Engineer: The target is a bacterial type II toxin-antitoxin system RelE/ParE family toxin: MAHRLAPEAEADLHDIWYYVAQESGSIEIADRLIDLITARFLLLTRHQYIGRRRDEDLRPGLRSFAVGEYLIIYRVEAEDVLILHVVRGTRDIQALLGS

The starting minibinder is: ASRAFLALGERVEDATPEEARRRSDVLEVLLEQVREEFARGELPEISEMAVEHIAAATRLLKKPFNNPEASEQSRRDATELIEEAVRYVEAKLQ

Folding the sequences together gives this model.
Amino acid sequence: MAHRLAPEAEADLHDIWYYVAQESGSIEIADRLIDLITARFLLLTRHQYIGRRRDEDLRPGLRSFAVGEYLIIYRVEAEDVLILHVVRGTRDIQALLGS
Amino acid sequence: ASRAFLALGERVEDATPEEARRRSDVLEVLLEQVREEFARGELPEISEMAVEHIAAATRLLKKPFNNPEASEQSRRDATELIEEAVRYVEAKLQ
Repeated sequence: MAHRLAPEAEADLHDIWYYVAQESGSIEIADRLIDLITARFLLLTRHQYIGRRRDEDLRPGLRSFAVGEYLIIYRVEAEDVLILHVVRGTRDIQALLGS
Repeated sequence: ASRAFLALGERVEDATPEEARRRSDVLEVLLEQVREEFARGELPEISEMAVEHIAAATRLLKKPFNNPEASEQSRRDATELIEEAVRYVEAKLQ
């Protein structure tokens, strides 16, 4: 089993890293946050259905899992986990998925 | 509530799969009590992240395995989730 990172989620991680590095003044703090988030991707590959189902408020088949102040949005595809977005809180997730 | 969750999580690393399943049952009872108290506004410091992590941990402790290594990994994952939830709650109580 593995995880795959959608291009949008990859961009989300870069945006988070940049924001945290600027706000904290520390590349090390930003790196540690990204490491925590990506470690949770591994946890999700081991336990694909552990996240909250978001069928009713987002889209069929989506799940979410919180890490700190962020929310990993993902889908289970066969035996893989597809990471679709990493967003802060619940803000504007519908707009991000609207395409 | 956080001390009870942490105590149960700490011992789960050394538990057999059968023992971990029993501890998951205890954690589920405690979690239900916490959810009821949170719904009544009695635990305003508990976040949705912490509740979600504890709930996930209880599910991991009950998960059936045919592979001893996967069972052990699942118990480590549950411990990490419990510890993170407790740290988050403690930080909010300052």

Analyst: All structures and binding outcomes discussed here are computed predictions rather than measurements.

Engineer: The first trial is H53N, where binder His53 rests against target Phe65. Is this variant predicted to be the better binder?

Analyst: Yes, predicted better, so it becomes the best design so far. Asn53 only grazes target Phe65 and Ala66, but binder Ala56 now reaches Phe65, and binder Met49 reaches target Glu69 and Leu71. The smaller side chain may let helix 3 settle closer.

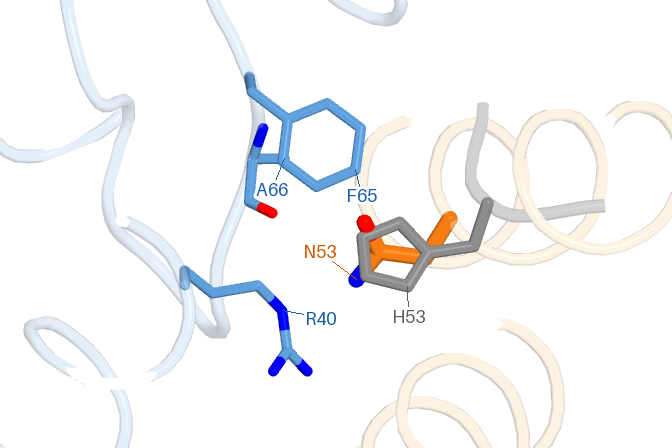
H53N near target Arg40, Phe65 and Ala66, with the old side chain gray, the new one orange and target residues blue. These views use one predicted model apiece and draw its polar contacts as dashes; the text goes by what most predictions agree on, which may be fewer bonds.

Engineer: Binder Asp77 touches target Leu43, salt-bridges to Arg46 and hydrogen-bonds to His47. Is D77V a gain-of-affinity mutation?

Analyst: No, predicted affinity falls sharply, and no reliable binding pose emerges. Valine can make neither polar interaction, which probably explains the loss.

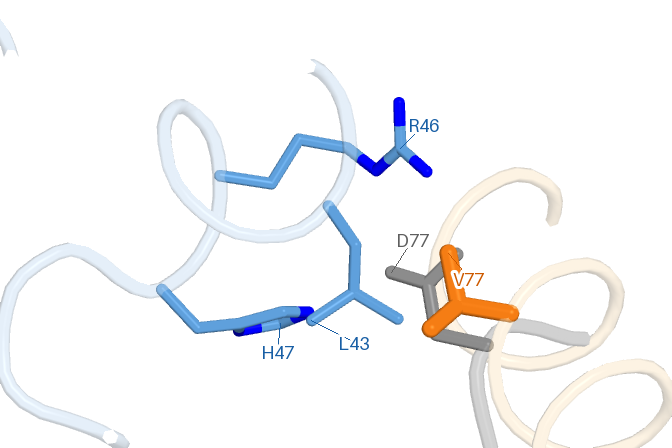
D77V laid onto the earlier pose, beside target Leu43, Arg46 and His47.

Engineer: Binder Ala56 sits against target Ile50 and Phe65. Does A56Q leave binding unchanged?

Analyst: Yes, essentially unchanged in the prediction, so alanine stays. Gln56 contacts target Phe65 and hydrogen-bonds to the Ala66 backbone, while binder Met49 loses Ala66. Further hydrogen bonds appear nearby without a net benefit.

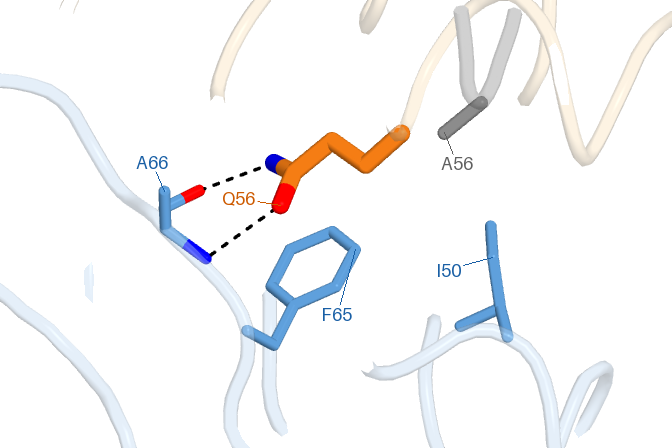
A56Q with target Ile50, Phe65 and Ala66.

Engineer: Binder Leu60 lies against target His47 and Ile50, while binder Glu80 has no stable contact. Might L60F with E80S bind more poorly?

Analyst: Yes, poorer binding is expected. Phe60 keeps the same partners and Ser80 hydrogen-bonds to target Arg40, but binder Glu84 loses its Arg40 salt bridge and binder Ala56 leaves target Ile50. Either mutation could be responsible.

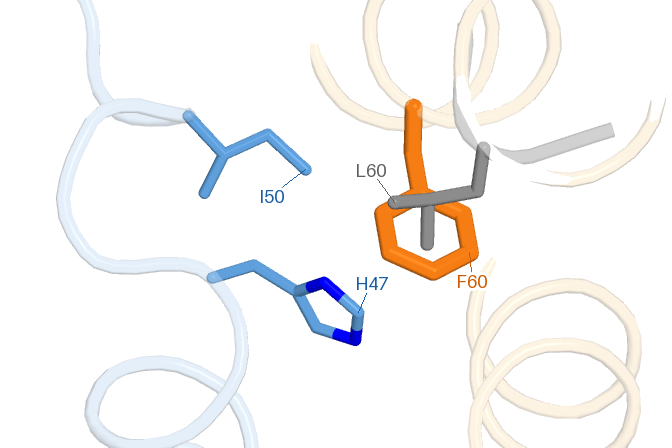
L60F with target His47 and Ile50.

Engineer: D77Y replaces the aspartate facing target Arg46 and His47. E84D shortens a side chain that touches target Leu36 and pairs with Arg40. With both, should the binder improve?

Analyst: No, expect a steep decline, with no dependable pose. Tyrosine probably forfeits the aspartate's polar interactions, though E84D may contribute.

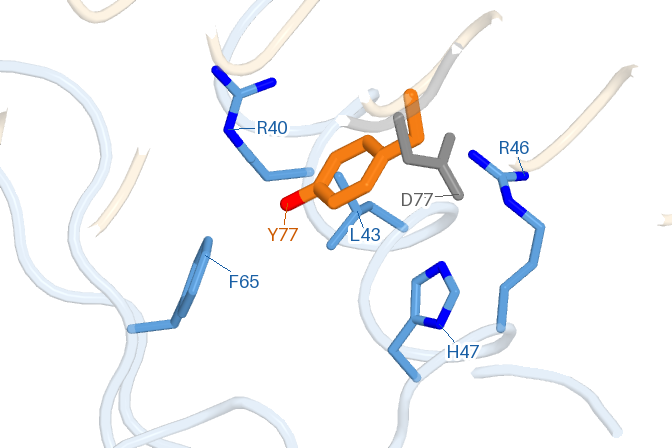
D77Y laid onto the earlier pose, among target Arg40, Leu43, Arg46, His47 and Phe65.

Engineer: Binder Glu48 brushes target Arg52, and binder Glu80 has no regular partner. Is the E48Y, E80W variant predicted to bind better?

Analyst: No, predicted worse. Tyr48 makes no lasting contact, while Trp80 lies on target Ala39 and Leu43. Salt bridges from binder Glu52 and Glu84 to target Arg52 and Arg40 disappear, perhaps outweighing the added packing.

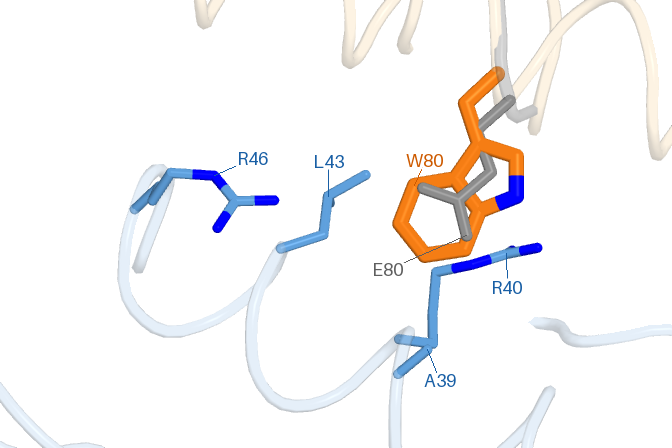
E80W with target Ala39, Arg40, Leu43 and Arg46.

Engineer: Binder Leu60 covers target His47 and Ile50, and binder Gln73 leans on target Arg46. Do L60T and Q73E together gain affinity?

Analyst: No, they greatly reduce predicted affinity, leaving the pose uncertain. Threonine may be too short and polar for leucine's patch, but its effect cannot be separated from that of Q73E.

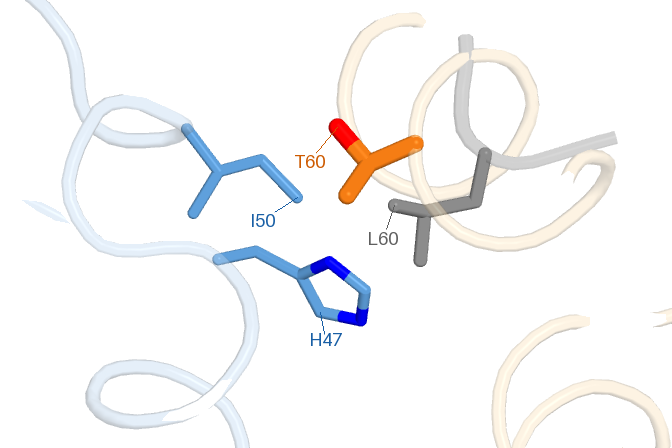
L60T laid onto the earlier pose, beside target His47 and Ile50.

Engineer: Binder Met49 nestles among target Ala66, Glu69, Leu71 and Gly89, while binder Lys63 skims target His47. Does M49E with K63A leave binding unchanged?

Analyst: No, computed binding drops a long way, without a convincing pose. A carboxylate would plausibly lose methionine's hydrophobic packing and repel target Glu69. Removing the lysine could also matter.

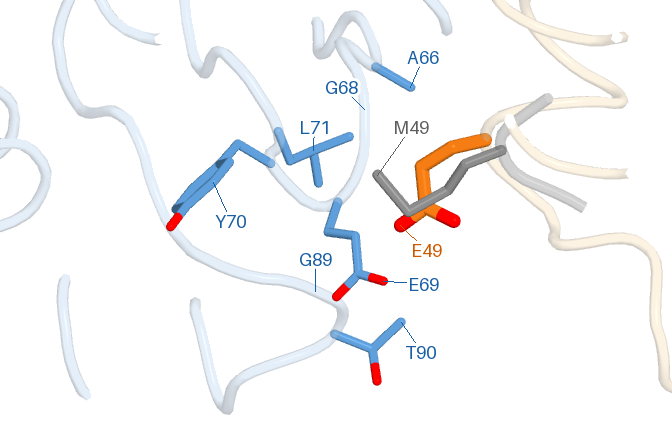
M49E with target residues including Ala66, Glu69, Leu71 and Gly89.

Engineer: Binder Asn53 lightly contacts target Phe65 and Ala66, and binder Leu60 meets target His47 and Ile50. Might N53M with L60N bind more poorly?

Analyst: Yes, much poorer binding is expected, and the binder cannot be placed reliably. Asparagine may suit the hydrophobic target Ile50 badly, methionine may crowd position 53, or both.

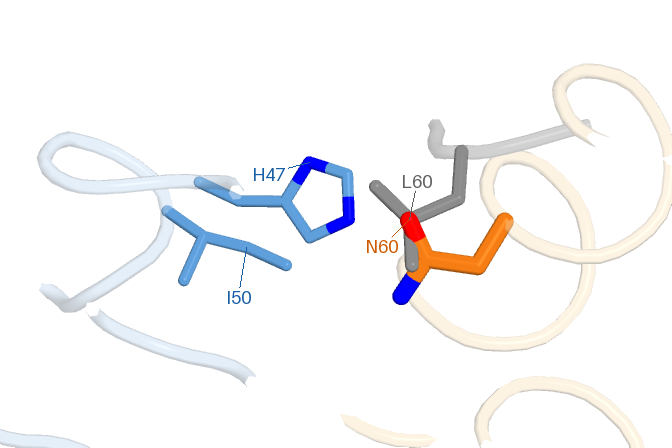
L60N laid onto the earlier pose, beside target His47 and Ile50.

Engineer: A56I enlarges the residue touching target Ile50 and Phe65, and D77E lengthens the one bonded to target Arg46 and His47. Should we expect the pair to help?

Analyst: No, expect a large decline, with no trustworthy pose. Glutamate keeps the charge but may misplace it, and branched isoleucine may fit poorly at 56. This trial cannot distinguish the two.

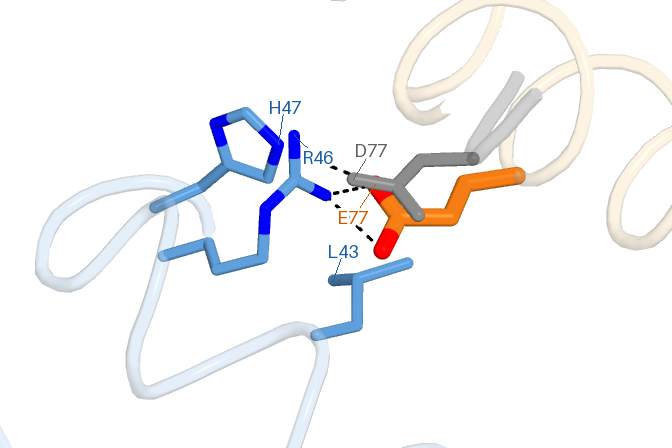
D77E with target Leu43, Arg46 and His47.

Engineer: Neither Pro64 nor Glu83 of the binder consistently touches the target. Is the P64V, E83V variant predicted to be better?

Analyst: Yes, predicted better, and both join H53N in the best design so far. Neither valine makes a steady target contact. Elsewhere, binder Asn53 hydrogen-bonds to the target Gly68 backbone and binder Tyr88 to target Glu69, while some packing is lost. The effect seems indirect, perhaps through replacing proline in helix 3, but neither mutation is isolated.

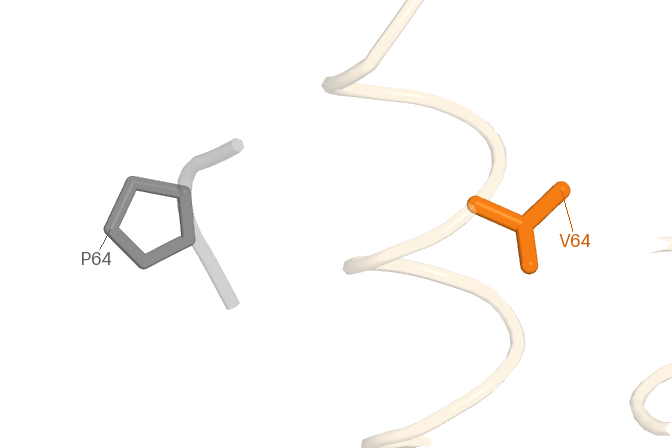
P64V with the old binder laid onto the new pose and no target residue near enough to draw.

Engineer: In that design, binder Ser2 has no target partner and binder Ala56 touches only target Phe65. Does S2L with A56Q gain affinity?

Analyst: Yes, predicted affinity improves, making this the best design so far. Gln56 lies against target Phe65 and Ala66 and hydrogen-bonds to the latter's backbone, while Leu2 finds no partner. That bond may help, but A56Q alone is neutral in the earlier design, so S2L or the changed background may matter.

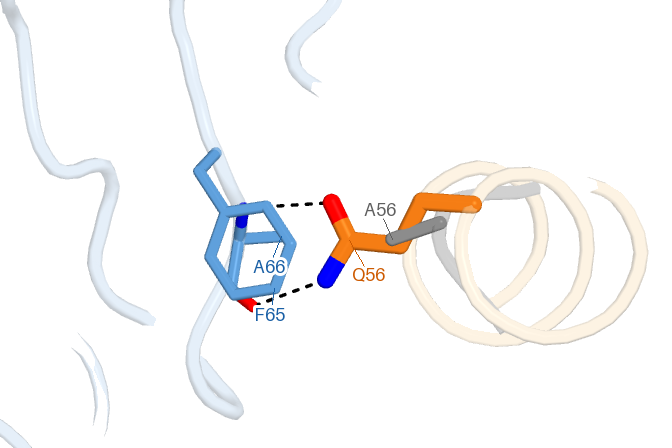
A56Q with target Phe65 and Ala66.

Engineer: Q56I removes that backbone bond, and M49K replaces the methionine against target Glu69, Leu71 and Gly89. Together, do they leave binding unchanged?

Analyst: No, modelled binding falls steeply, and no clear pose results. Both charges tried at 49 accompany large losses, suggesting a hydrophobic preference. However, both variants with Ile56 also fare badly, so the cause remains ambiguous.

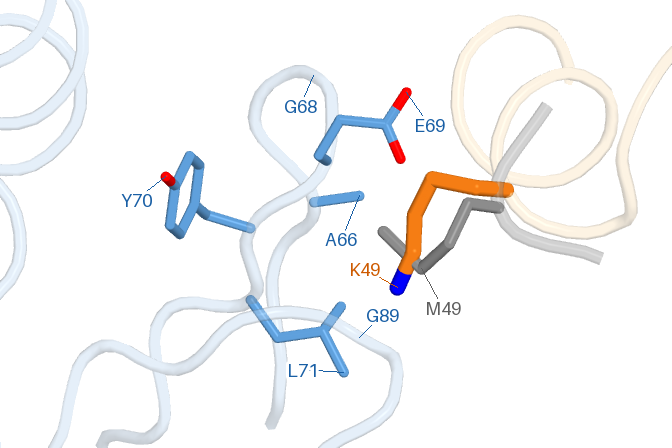
M49K with target residues including Glu69, Leu71 and Gly89.

Engineer: Binder Val51 has no persistent contact, and binder Ser74 just reaches target His47. Might V51L with S74A bind more poorly?

Analyst: No, predicted binding is similar, and neither is kept. Leu51 still lacks a partner and Ala74 still grazes target His47, so these modest changes seem peripheral.

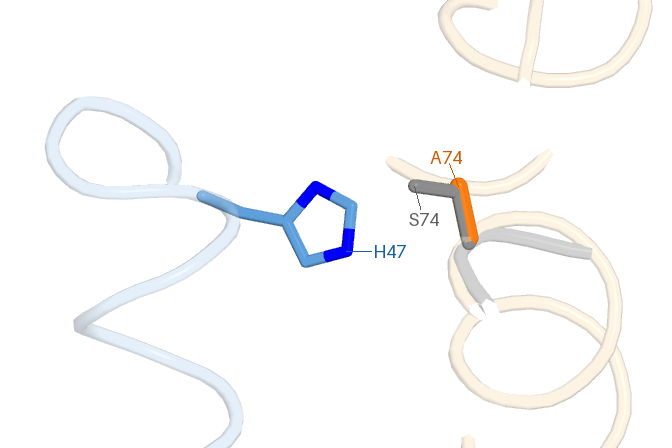
S74A with target His47.

Engineer: Binder Arg59 rests on target Ile50 and hydrogen-bonds to its backbone, while binder Asp77 holds target Arg46 and His47. Should R59L with D77N improve the binder?

Analyst: No, expect a decline. Leu59 keeps the packing but loses the hydrogen bond, and Asn77 only brushes target Leu43, Arg46 and His47. Since asparagine resembles aspartate in size, the missing charge is a plausible cause, alongside R59L.

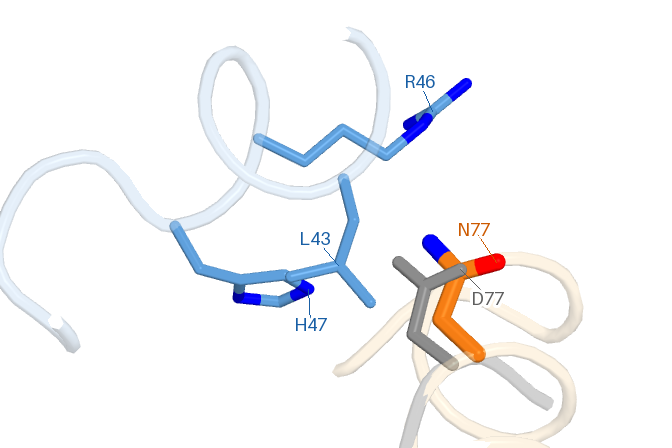
D77N with target Leu43, Arg46 and His47.

Engineer: D77I replaces that same aspartate, and K92R changes a lysine salt-bridged to target Glu69. Is this variant predicted to bind better?

Analyst: No, predicted far worse. Arg92 preserves its salt bridge, whereas Ile77 retains only target Leu43. Losing the links to target Arg46 and His47 is the likelier explanation.

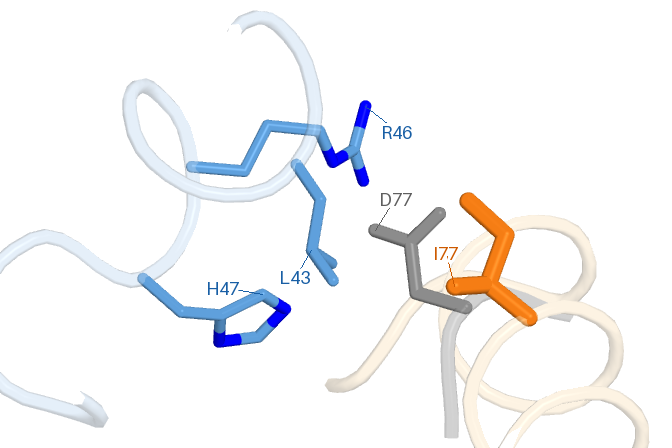
D77I with target Leu43, Arg46 and His47.

Engineer: Binder Glu52 salt-bridges to target Arg52, and binder Arg59 engages target Ile50. Does E52Q with R59N gain affinity?

Analyst: No, predicted affinity is about the same, so neither is kept. Gln52 touches target Arg52 without a salt bridge, and Asn59 has no stable contact. Both original interactions appear dispensable here.

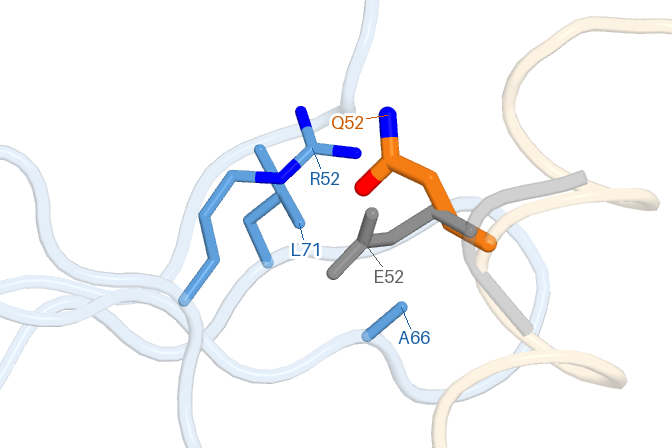
E52Q with target Arg52, Ala66 and Leu71.

Engineer: Which design is best overall?

Analyst: The one carrying S2L, H53N, A56Q, P64V and E83V, predicted to bind far better than the start: ALRAFLALGERVEDATPEEARRRSDVLEVLLEQVREEFARGELPEISEMAVENIAQATRLLKKVFNNPEASEQSRRDATELIVEAVRYVEAKLQ

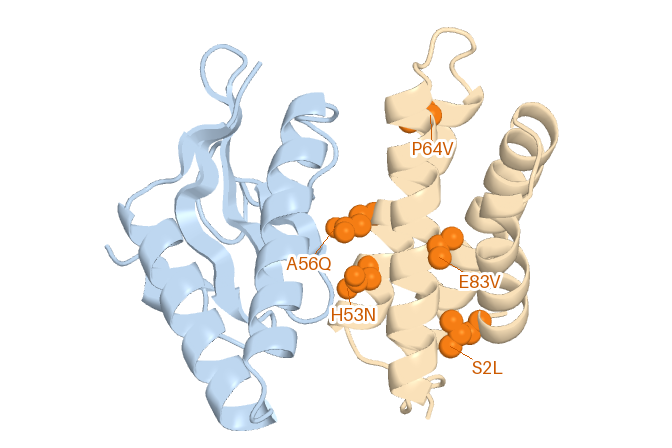
The final complex, with the target pale blue, the binder pale orange and side chains that differ from the start as orange spheres.

Engineer: What does this target want from a binder?

Analyst: The predictions favor an interface on binder helices 3 and 4. The clearest preference is aspartate at 77, facing target Arg46 and His47. Every variant replacing it does worse, although only D77V isolates the position. Paired mutations suggest keeping hydrophobic Met49 against target Leu71 and Gly89, and the binder's Leu60 against target His47 and Ile50.

They also favor asparagine over histidine at 53 and accept glutamine at 56, both able to hydrogen-bond to the target backbone. Binder Leu81 covers target Phe65, and binder Tyr88 and Lys92 engage target Glu69, while positions 52 and 59 look more forgiving. With the caution that these come from paired mutations, the predictions argue against charge at 49, isoleucine at 56 and short polar side chains at 60.